Target, a winged helix-turn-helix transcriptional regulator from Methanobrevibacter: MEEKLNKDEIWDLIGFIKISQTRYNTLKALEKDFLMPSEISRRTGIRTSQVSSALQKMKARGLVVCKNEHVRKGRIYMITEKGSMLLDMLDNNI

Starting antibody Fv: VH: EVKLLESGGGLVKPGGSLKLSCTASGIDVEFWQMSWVRQIPEKRLEWVASIGFEDNIAYPDSVAGRFTISRDNVRNILYLQMSSLRSEDTALYYCARGRKFDYWGQGTLVTVSS VL: DIVMTQAAFSNPVTLGTSASISCRSTKSLFELSGYNSLYWYLQKPGQSPQLLIYQFDSLASGVPNRFSSSGSGTDFTLRISRVEAEDVGVYYCAQLSSIPKTFGGGTKLEIK

Predicted starting complex, target first:
């Protein structure tokens, strides 16, 4: 793993989140809590299937992790440091 | 591991200028909101400046027009340029990371006195 | 400006008992971001502030769950169950959503 984030990778991640309100809202829900997709769906109003799809894509990018990968139902997700950095960056109100 | 180290504090006369530095490691200051917060010894904490993504900047009225926050993203340093200093600017100055102020440096002491 | 007010001292507590630290704001923190704008920091003797609670009720990384936060629109309480010697220091509340961002004056926790 690189010692320092590549700037091009950061801009790609910004675009990846900004193009999709579903990805942003899913990531934002994890800012405070570890949640299952159904809980995120309830809080955001987004269909659970769309939440699950967003989580897989964000997990592949290192923005979230699953705490209990081995279960098929009741998977719990949490935000990573990289995910937190993107929210800090994207929520640009001071 | 995130580390922040402030430097550049010292004794300065009223009306003078001083530039503080915060050297960061373990993060890129370019991609985080970064802030200066000051503490009058054994007293209240006071927010002084923030710089966010794409250089969105804010100050309280008490320092607006006198202080300028900036950063050098290549050297990974956050700055606070202070001018027209007053005795009430005497404080320990911290840099802090993010919207939550989740990491703080150890502070650098600025004393404004005749 | 939103003024955050704290008493300068808590009553000294016996190790192992509970402590409560109060904070009041001049404006409801709920209206703009709800309780998301309330933060608590601890400054141990000789140290920099450290984040304890963010966005009203979320524990910062590494903070034990004997710390908790409660409150309503303008009245907030940090509760510390089973106080330990390492909890000694000054506790600050803050609101970080409105400009200017503001801190309380700090409450010193003392052990009997």
């Amino acid at each position: 793993m690189e010692e320092k984030l590549n700037k091009d990778e950061i801009w790609d991640l910004i675009g990846f989140i900004k193009i999709s309100q579903t990805r942003y809202n899913t990531l934002k829900a994890l800012e405070k809590d570890f949640l299952m997709p159904s809980e995120i769906s309830r809080r955001t109003g987004i269909r659970t299937s769309q939440v699950s799809s967003a989580l897989q894509k964000m997990k592949a990018r290192g923005l979230v992790v699953c705490k209990n990968e081995h279960v098929r139902k009741g998977r719990i997700y949490m935000i990573t440091e990289k995910g937190s950095m993107l929210l800090d960056m994207l929520d640009n109100n001071i | 591991e995130v580390k922040l180290l402030e430097s550049g504090g010292g004794l300065v006369k009223p009306g003078g200028s001083l530039k503080l530095s915060c050297t960061a490691s373990g993060i890129d200051v370019e991609f985080w909101q970064m802030s200066w917060v000051r503490q009058i010894p054994e007293k209240r904490l006071e927010w002084v400046a923030s710089i966010g993504f794409e250089d969105n900047i804010a100050y309280p009225d008490s320092v607006a027009g006198r202080f300028t926050i900036s950063r050098d993203n290549v050297r990974n340093i956050l700055y606070l340029q202070m001018s027209s200093l007053r005795s009430e600017d005497t404080a320990l100055y911290y840099c802090a990371r993010g919207r939550k102020f989740d990491y703080w440096g150890q502070g650098t002491l600025v004393t404004v006195s005749s | 400006d939103i003024v955050m007010t704290q008493a300068a001292f808590s009553n000294p507590v016996t190790l192992g008992t509970s402590a409560s630290i109060s904070c009041r704001s001049t404006k409801s923190l709920f209206e703009l971001s709800g309780y998301n704008s309330l933060y608590w920091y601890l400054q141990k003797p000789g140290q920099s502030p450290q984040l304890l609670i963010y966005q009203f009720d979320s524990l910062a990384s590494g903070v034990p769950n004997r710390f908790s936060s409660s409150g309503s629109g303008t009245d907030f309480t940090l509760r510390i169950s089973r106080v330990e010697a390492e909890d000694v220091g000054v506790y600050y509340c803050a609101q970080l959503s409105s400009i200017p961002k503001t801190f309380g004056g700090g409450t010193k926790l003392e052990i009997k």

The site took in an N-terminal helix (K7, I10, W11, I14), a helix bearing K32, and the C-terminal helix (M85, D88, M89) with the tail ending at I94. Antibody residues are marked HC or LC, for heavy or light chain, and numbered sequentially along each chain; unmarked residues belong to the target. All structures and binding outcomes were computed rather than measured.

At the start, HC F31 and HC F53 lay against the N-terminal helix, HC W32 covered M85 and D88, and side chains from both chains surrounded I94. This antibody was the first working design.

In simulations of the complex, the HC F31V/F53I variant was predicted to bind far less favorably than the working design. HC F31, in CDR-H1, had packed against K7, I10 and M89, and HC F53, in CDR-H2, against W11 and I14. The variant could not be placed reliably, so its contacts were unknown. Smaller branched side chains may have covered this largely hydrophobic surface less well than the rings.

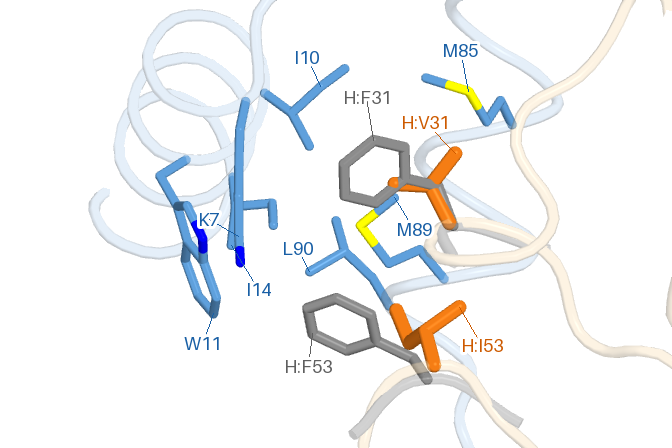
HC F31V/F53I overlaid on the earlier pose near I10, W11, I14 and M89, with old side chains gray, new ones orange and target residues blue. Each close-up shows one of several predicted models, with close polar atoms joined by dashes; a bond that most other predictions lack is treated as absent in the text.

With HC Q33I/D55S/N56S, predicted binding went down. HC Q33 and HC N56 had both rested against I94, and HC N56 had also hydrogen-bonded to the N92 backbone, while HC D55 had no lasting contact. No dependable pose emerged. Removing amides beside the tail was a plausible cause, though the substitutions could not be judged separately.

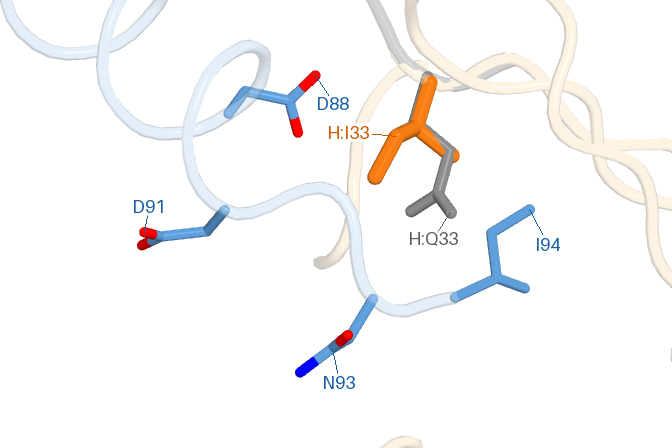
HC Q33I overlaid on the earlier pose near D88, N93 and I94.

The pair HC F31I/LC S58Q lowered predicted binding sharply. Isoleucine kept position 31 hydrophobic but lacked the flat ring that had met K7, I10 and M89. LC S58, in CDR-L2, had only grazed K32. The new binding geometry was uncertain, but the result hinted that hydrophobicity alone was insufficient at HC 31.

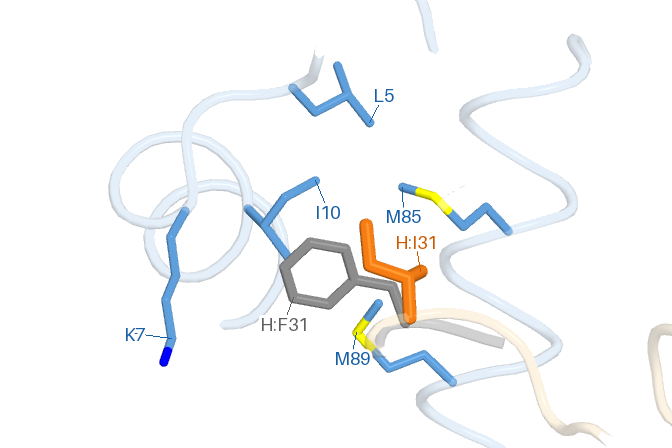
HC F31I overlaid on the earlier pose near K7, I10 and M89.

For HC F31N/LC Y54G, the computed verdict was much worse. Asparagine offered a small polar group where phenylalanine had met I10 and M89, and glycine removed a framework ring at the edge of K32. With no trustworthy pose, either change could have been responsible.

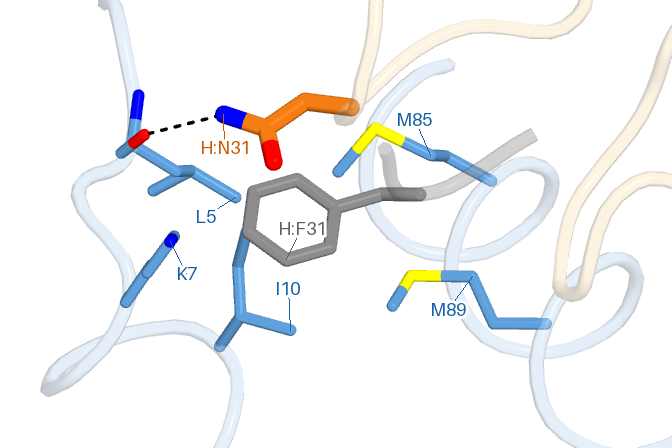
HC F31N with L5, K7, I10, M85 and M89.

Predicted engagement of the target by the LC K101R variant persisted about unchanged. Lysine and arginine both packed against I94 from this CDR-L3 position, consistent with their similar long, positively charged side chains. The working design kept lysine.

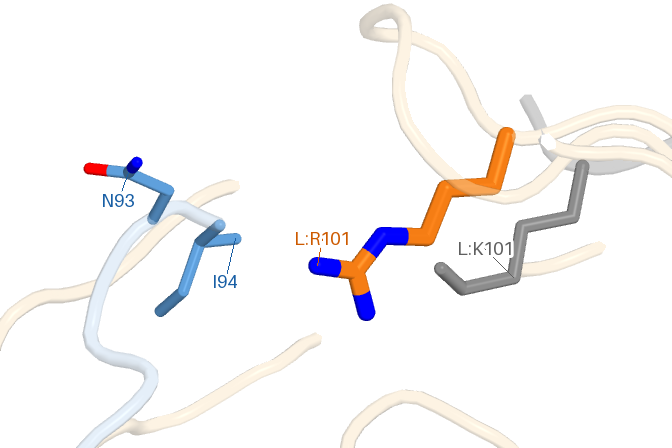
LC K101R beside N93 and I94.

Versus the working design, HC E30W/A58W/R97N was predicted to be a far weaker binder. HC E30 had formed a salt bridge with K7, HC A58 had touched I94, and HC R97 had no steady partner in that complex. The variant found no convincing pose. Tryptophan could not replace the charge at HC 30, and may have crowded the tail at HC 58.

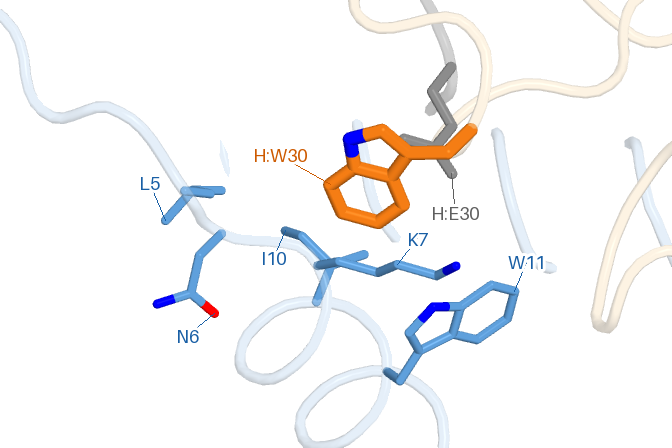
HC E30W near L5, K7, I10 and W11.

The HC F31N/S50G variant was predicted to bind less favorably than the working design. It again lost the ring against I10 and M89, this time along with a CDR-H2 serine that had touched I94. Its pose was unresolved. Every design without an aromatic residue at HC 31 had fallen behind, although each carried a second substitution.

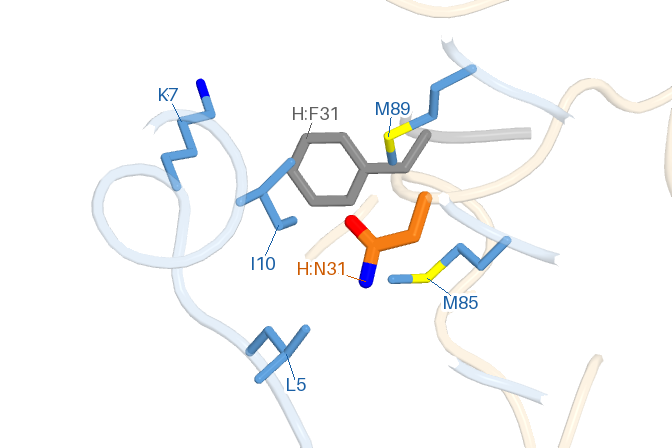
HC F31N near K7, I10 and M89.

When HC F31Y/G52A/F101M was made, predicted binding rose greatly. HC Y31 packed against I10, M85 and M89, no longer K7, and gained a hydrogen bond to the L5 backbone. Tyrosine seemed suited to a hydrophobic patch bordered by exposed backbone. HC A52 packed on N92 and I94, where glycine had hardly reached I94. HC 101, in CDR-H3, made no lasting target contact as either residue.

Elsewhere, HC W32 gained packing on S84 and HC E54 on W11, LC Y54 hydrogen-bonded to the E31 backbone, and HC N56 lost its packing on I94. The gain belonged to the substitutions as a group, and all three entered the working design.

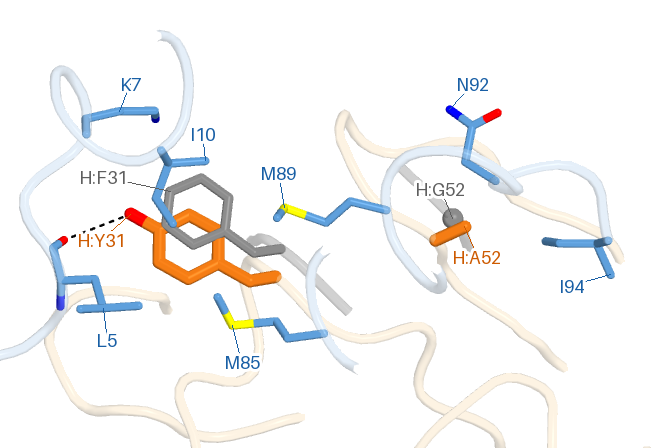
HC F31Y/G52A with L5, I10, M85, M89, N92 and I94.

The reversion HC Y31F lowered predicted binding. Phenylalanine kept the packing on I10, M85 and M89 but lost the hydrogen bond to L5. Since the two residues differ only by a hydroxyl, this comparison isolated that group's contribution, and tyrosine stayed.

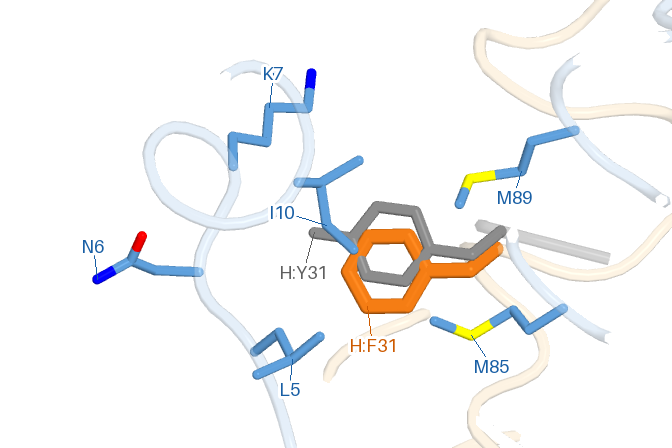
HC Y31F with L5, I10, M85 and M89.

For HC R97Q, the computed call was worse. In the current working design, this CDR-H3 arginine formed a salt bridge with E81. Glutamine, shorter and neutral, held no steady contact, and new packing of LC Q55 on K32 evidently did not compensate. A residue that had looked idle at the start now appeared to matter.

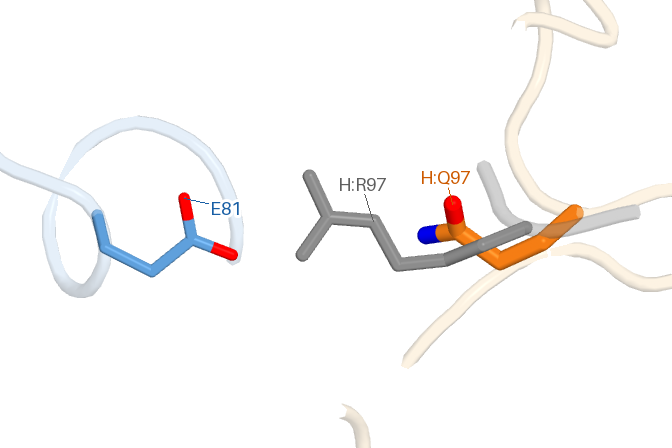
HC R97Q beside E81.

Modelled engagement by the LC S58A variant strengthened. The serine had by now been hydrogen-bonding to both the backbone and side chain of K32. Alanine simply packed against that lysine, as did LC Q55. Hydrogen bonds near solvent often gain little over bonds to water, so a small nonpolar group may have suited the lysine's hydrocarbon stem better. LC S58A was carried forward.

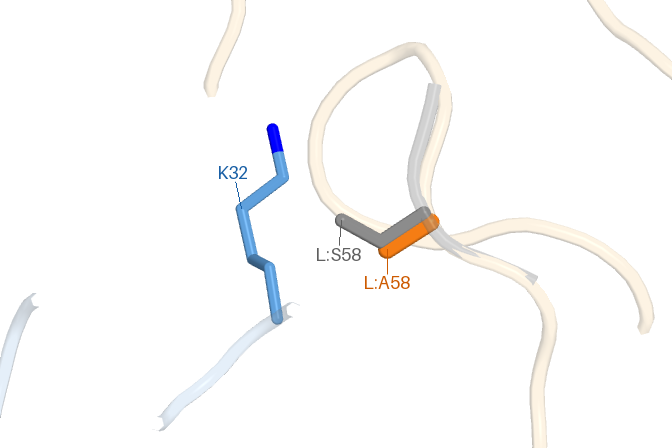
LC S58A beside K32.

Versus that working design, HC R99N/LC Q55D was predicted to be the stronger binder. HC R99, in CDR-H3, had packed on D88 and D91 and hydrogen-bonded to D88, D91 and N93. Asparagine gave up the packing on D91 but kept that on D88, along with backbone-mediated hydrogen bonds to all three residues. LC D55, in CDR-L2, exchanged glutamine's contacts with E31 and K32 for a salt bridge to K28, at the price of lying near the like-charged E31.

Farther away, HC D28 and HC E30 formed salt bridges with K4, and HC Y31 packed against it, while HC A52, HC F53 and HC N56 lost contacts with N92. The new charge pairs may have outweighed these losses, but neither substitution was tested alone. Both joined the working design.

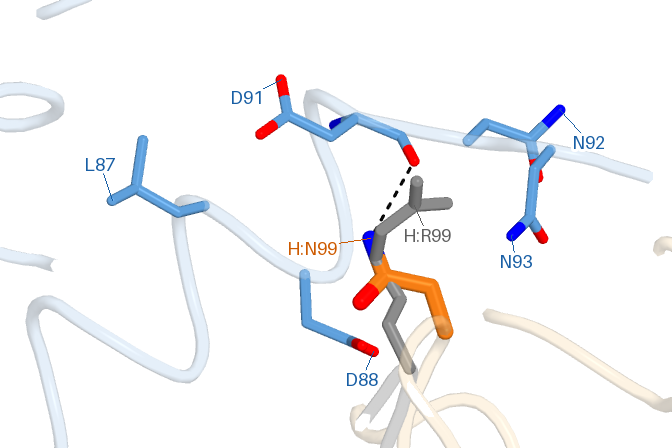
HC R99N with D88, D91, N92 and N93.

In simulations, HC E54R/G98S/LC D55G was predicted to bind less favorably than the working design. HC R54 still packed on W11 but lacked glutamate's salt bridge to K7. LC G55 lost the bridge to K28 and made only a backbone hydrogen bond to K32. HC 98 skimmed D88 as either glycine or serine.

HC E30 and HC Y31 also let go of K4. HC Q33 shifted its hydrogen bond to the N93 backbone, HC N56 regained the N92 backbone, and LC Y54 packed on K32. Losing acidic partners for the target's lysines was the likeliest explanation for the decline.

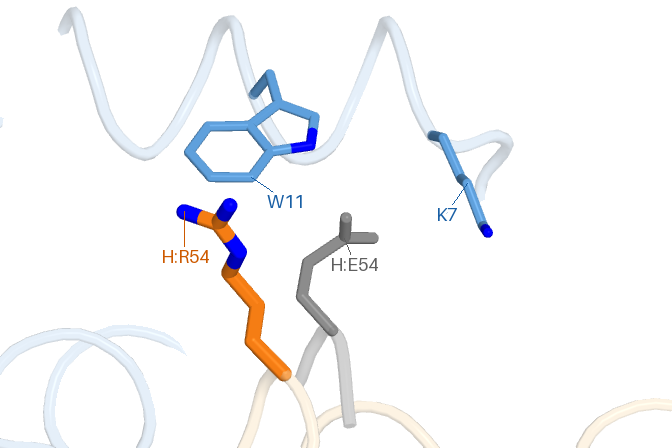
HC E54R beside K7 and W11.

With HC R97N alone, predicted binding dropped steeply. Arginine had been paired with E81, whereas the asparagine variant had no well-defined pose. Together with the glutamine result, this suggested that the position needed arginine's charge, its reach, or both.

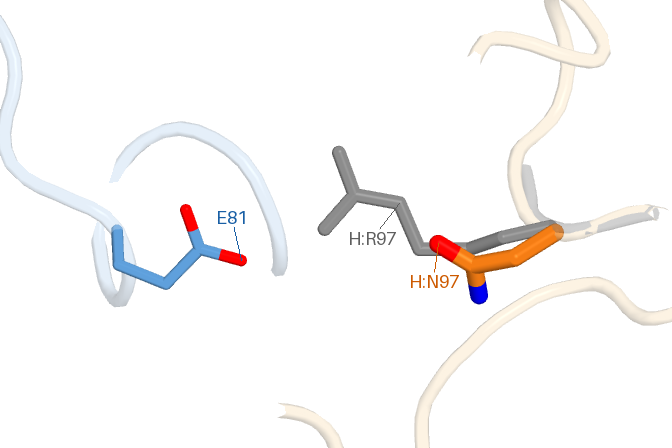
HC R97N overlaid on the earlier pose near E81.

The combination HC Y31S/N99T/LC A58F greatly reduced predicted binding. It removed the tyrosine that packed on K4, I10, M85 and M89 and bonded to L5, replaced the asparagine alongside D88, D91 and N93, and put a large ring where alanine had met K32. The complex could not be modelled reliably. The loss fitted the earlier pattern at HC 31, though the other changes may have contributed.

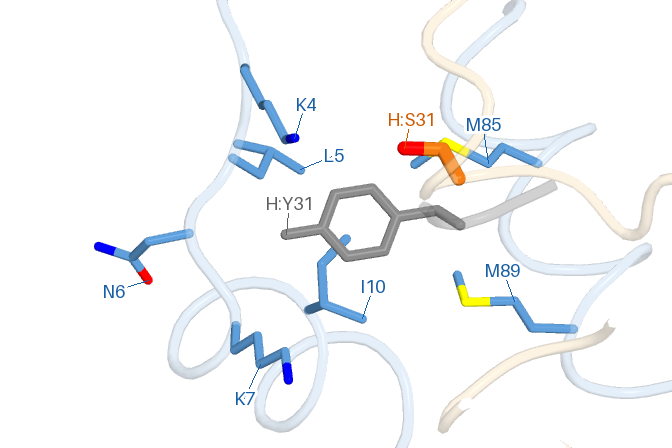
HC Y31S overlaid on the earlier pose near K4, L5, I10, M85 and M89.

For HC E30D/A52G/N99R, the computed verdict was far worse. It shortened the acid paired with K4, removed the methyl group against I94, and restored arginine beside D88 and the tail. No credible pose resulted. Both HC G52 and HC R99 had been accommodated in earlier working designs, so the known contacts did not explain the size of the drop.

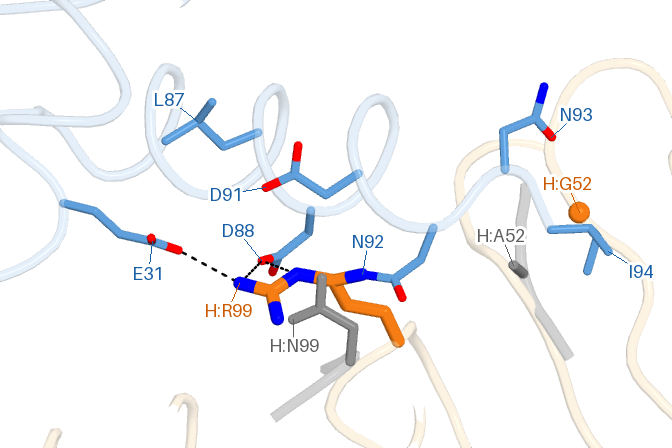
HC N99R/A52G near D88, D91, N93 and I94.

The best design overall carried HC F31Y/G52A/R99N/F101M and LC Q55D/S58A. It had a confidently modelled interface and was predicted to bind far better than the starting antibody.

Final sequence: VH: EVKLLESGGGLVKPGGSLKLSCTASGIDVEYWQMSWVRQIPEKRLEWVASIAFEDNIAYPDSVAGRFTISRDNVRNILYLQMSSLRSEDTALYYCARGNKMDYWGQGTLVTVSS VL: DIVMTQAAFSNPVTLGTSASISCRSTKSLFELSGYNSLYWYLQKPGQSPQLLIYDFDALASGVPNRFSSSGSGTDFTLRISRVEAEDVGVYYCAQLSSIPKTFGGGTKLEIK

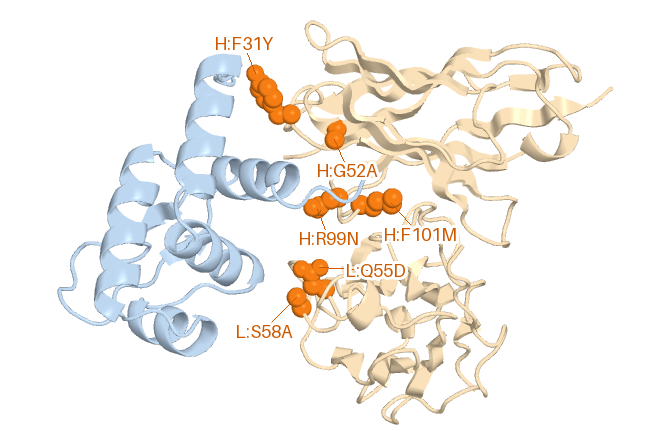
The final complex, with the target pale blue, the antibody pale orange and side chains that differ from the start as orange spheres.

For this target, the predictions favored an aromatic core with matched charges around it. The clearest preferences, each supported by a single substitution, were tyrosine at HC 31, covering I10, M85 and M89 while bonding to the L5 backbone; arginine at HC 97, facing E81; and alanine at LC 58, against K32. HC W32 and HC F53 completed the core, on the C-terminal and N-terminal helices respectively, although neither was tested alone.

With less direct evidence, the predictions favored acids opposite the target's lysines: HC D28 and HC E30 for K4, HC E54 for K7, and LC D55 for K28. Along the tail, the best design used amides at HC 33, HC 56 and HC 99 for hydrogen bonding, and small residues at HC 50 and HC 52 against I94. Lysine and arginine served about equally at LC 101.

The predictions argued against removing the hydroxyl at HC 31 or placing a neutral amide at HC 97. From combined substitutions only, they also cautioned against losing the rings at HC 31 and HC 53, stripping the acids that faced lysines, and adding bulk at HC 58 or LC 58.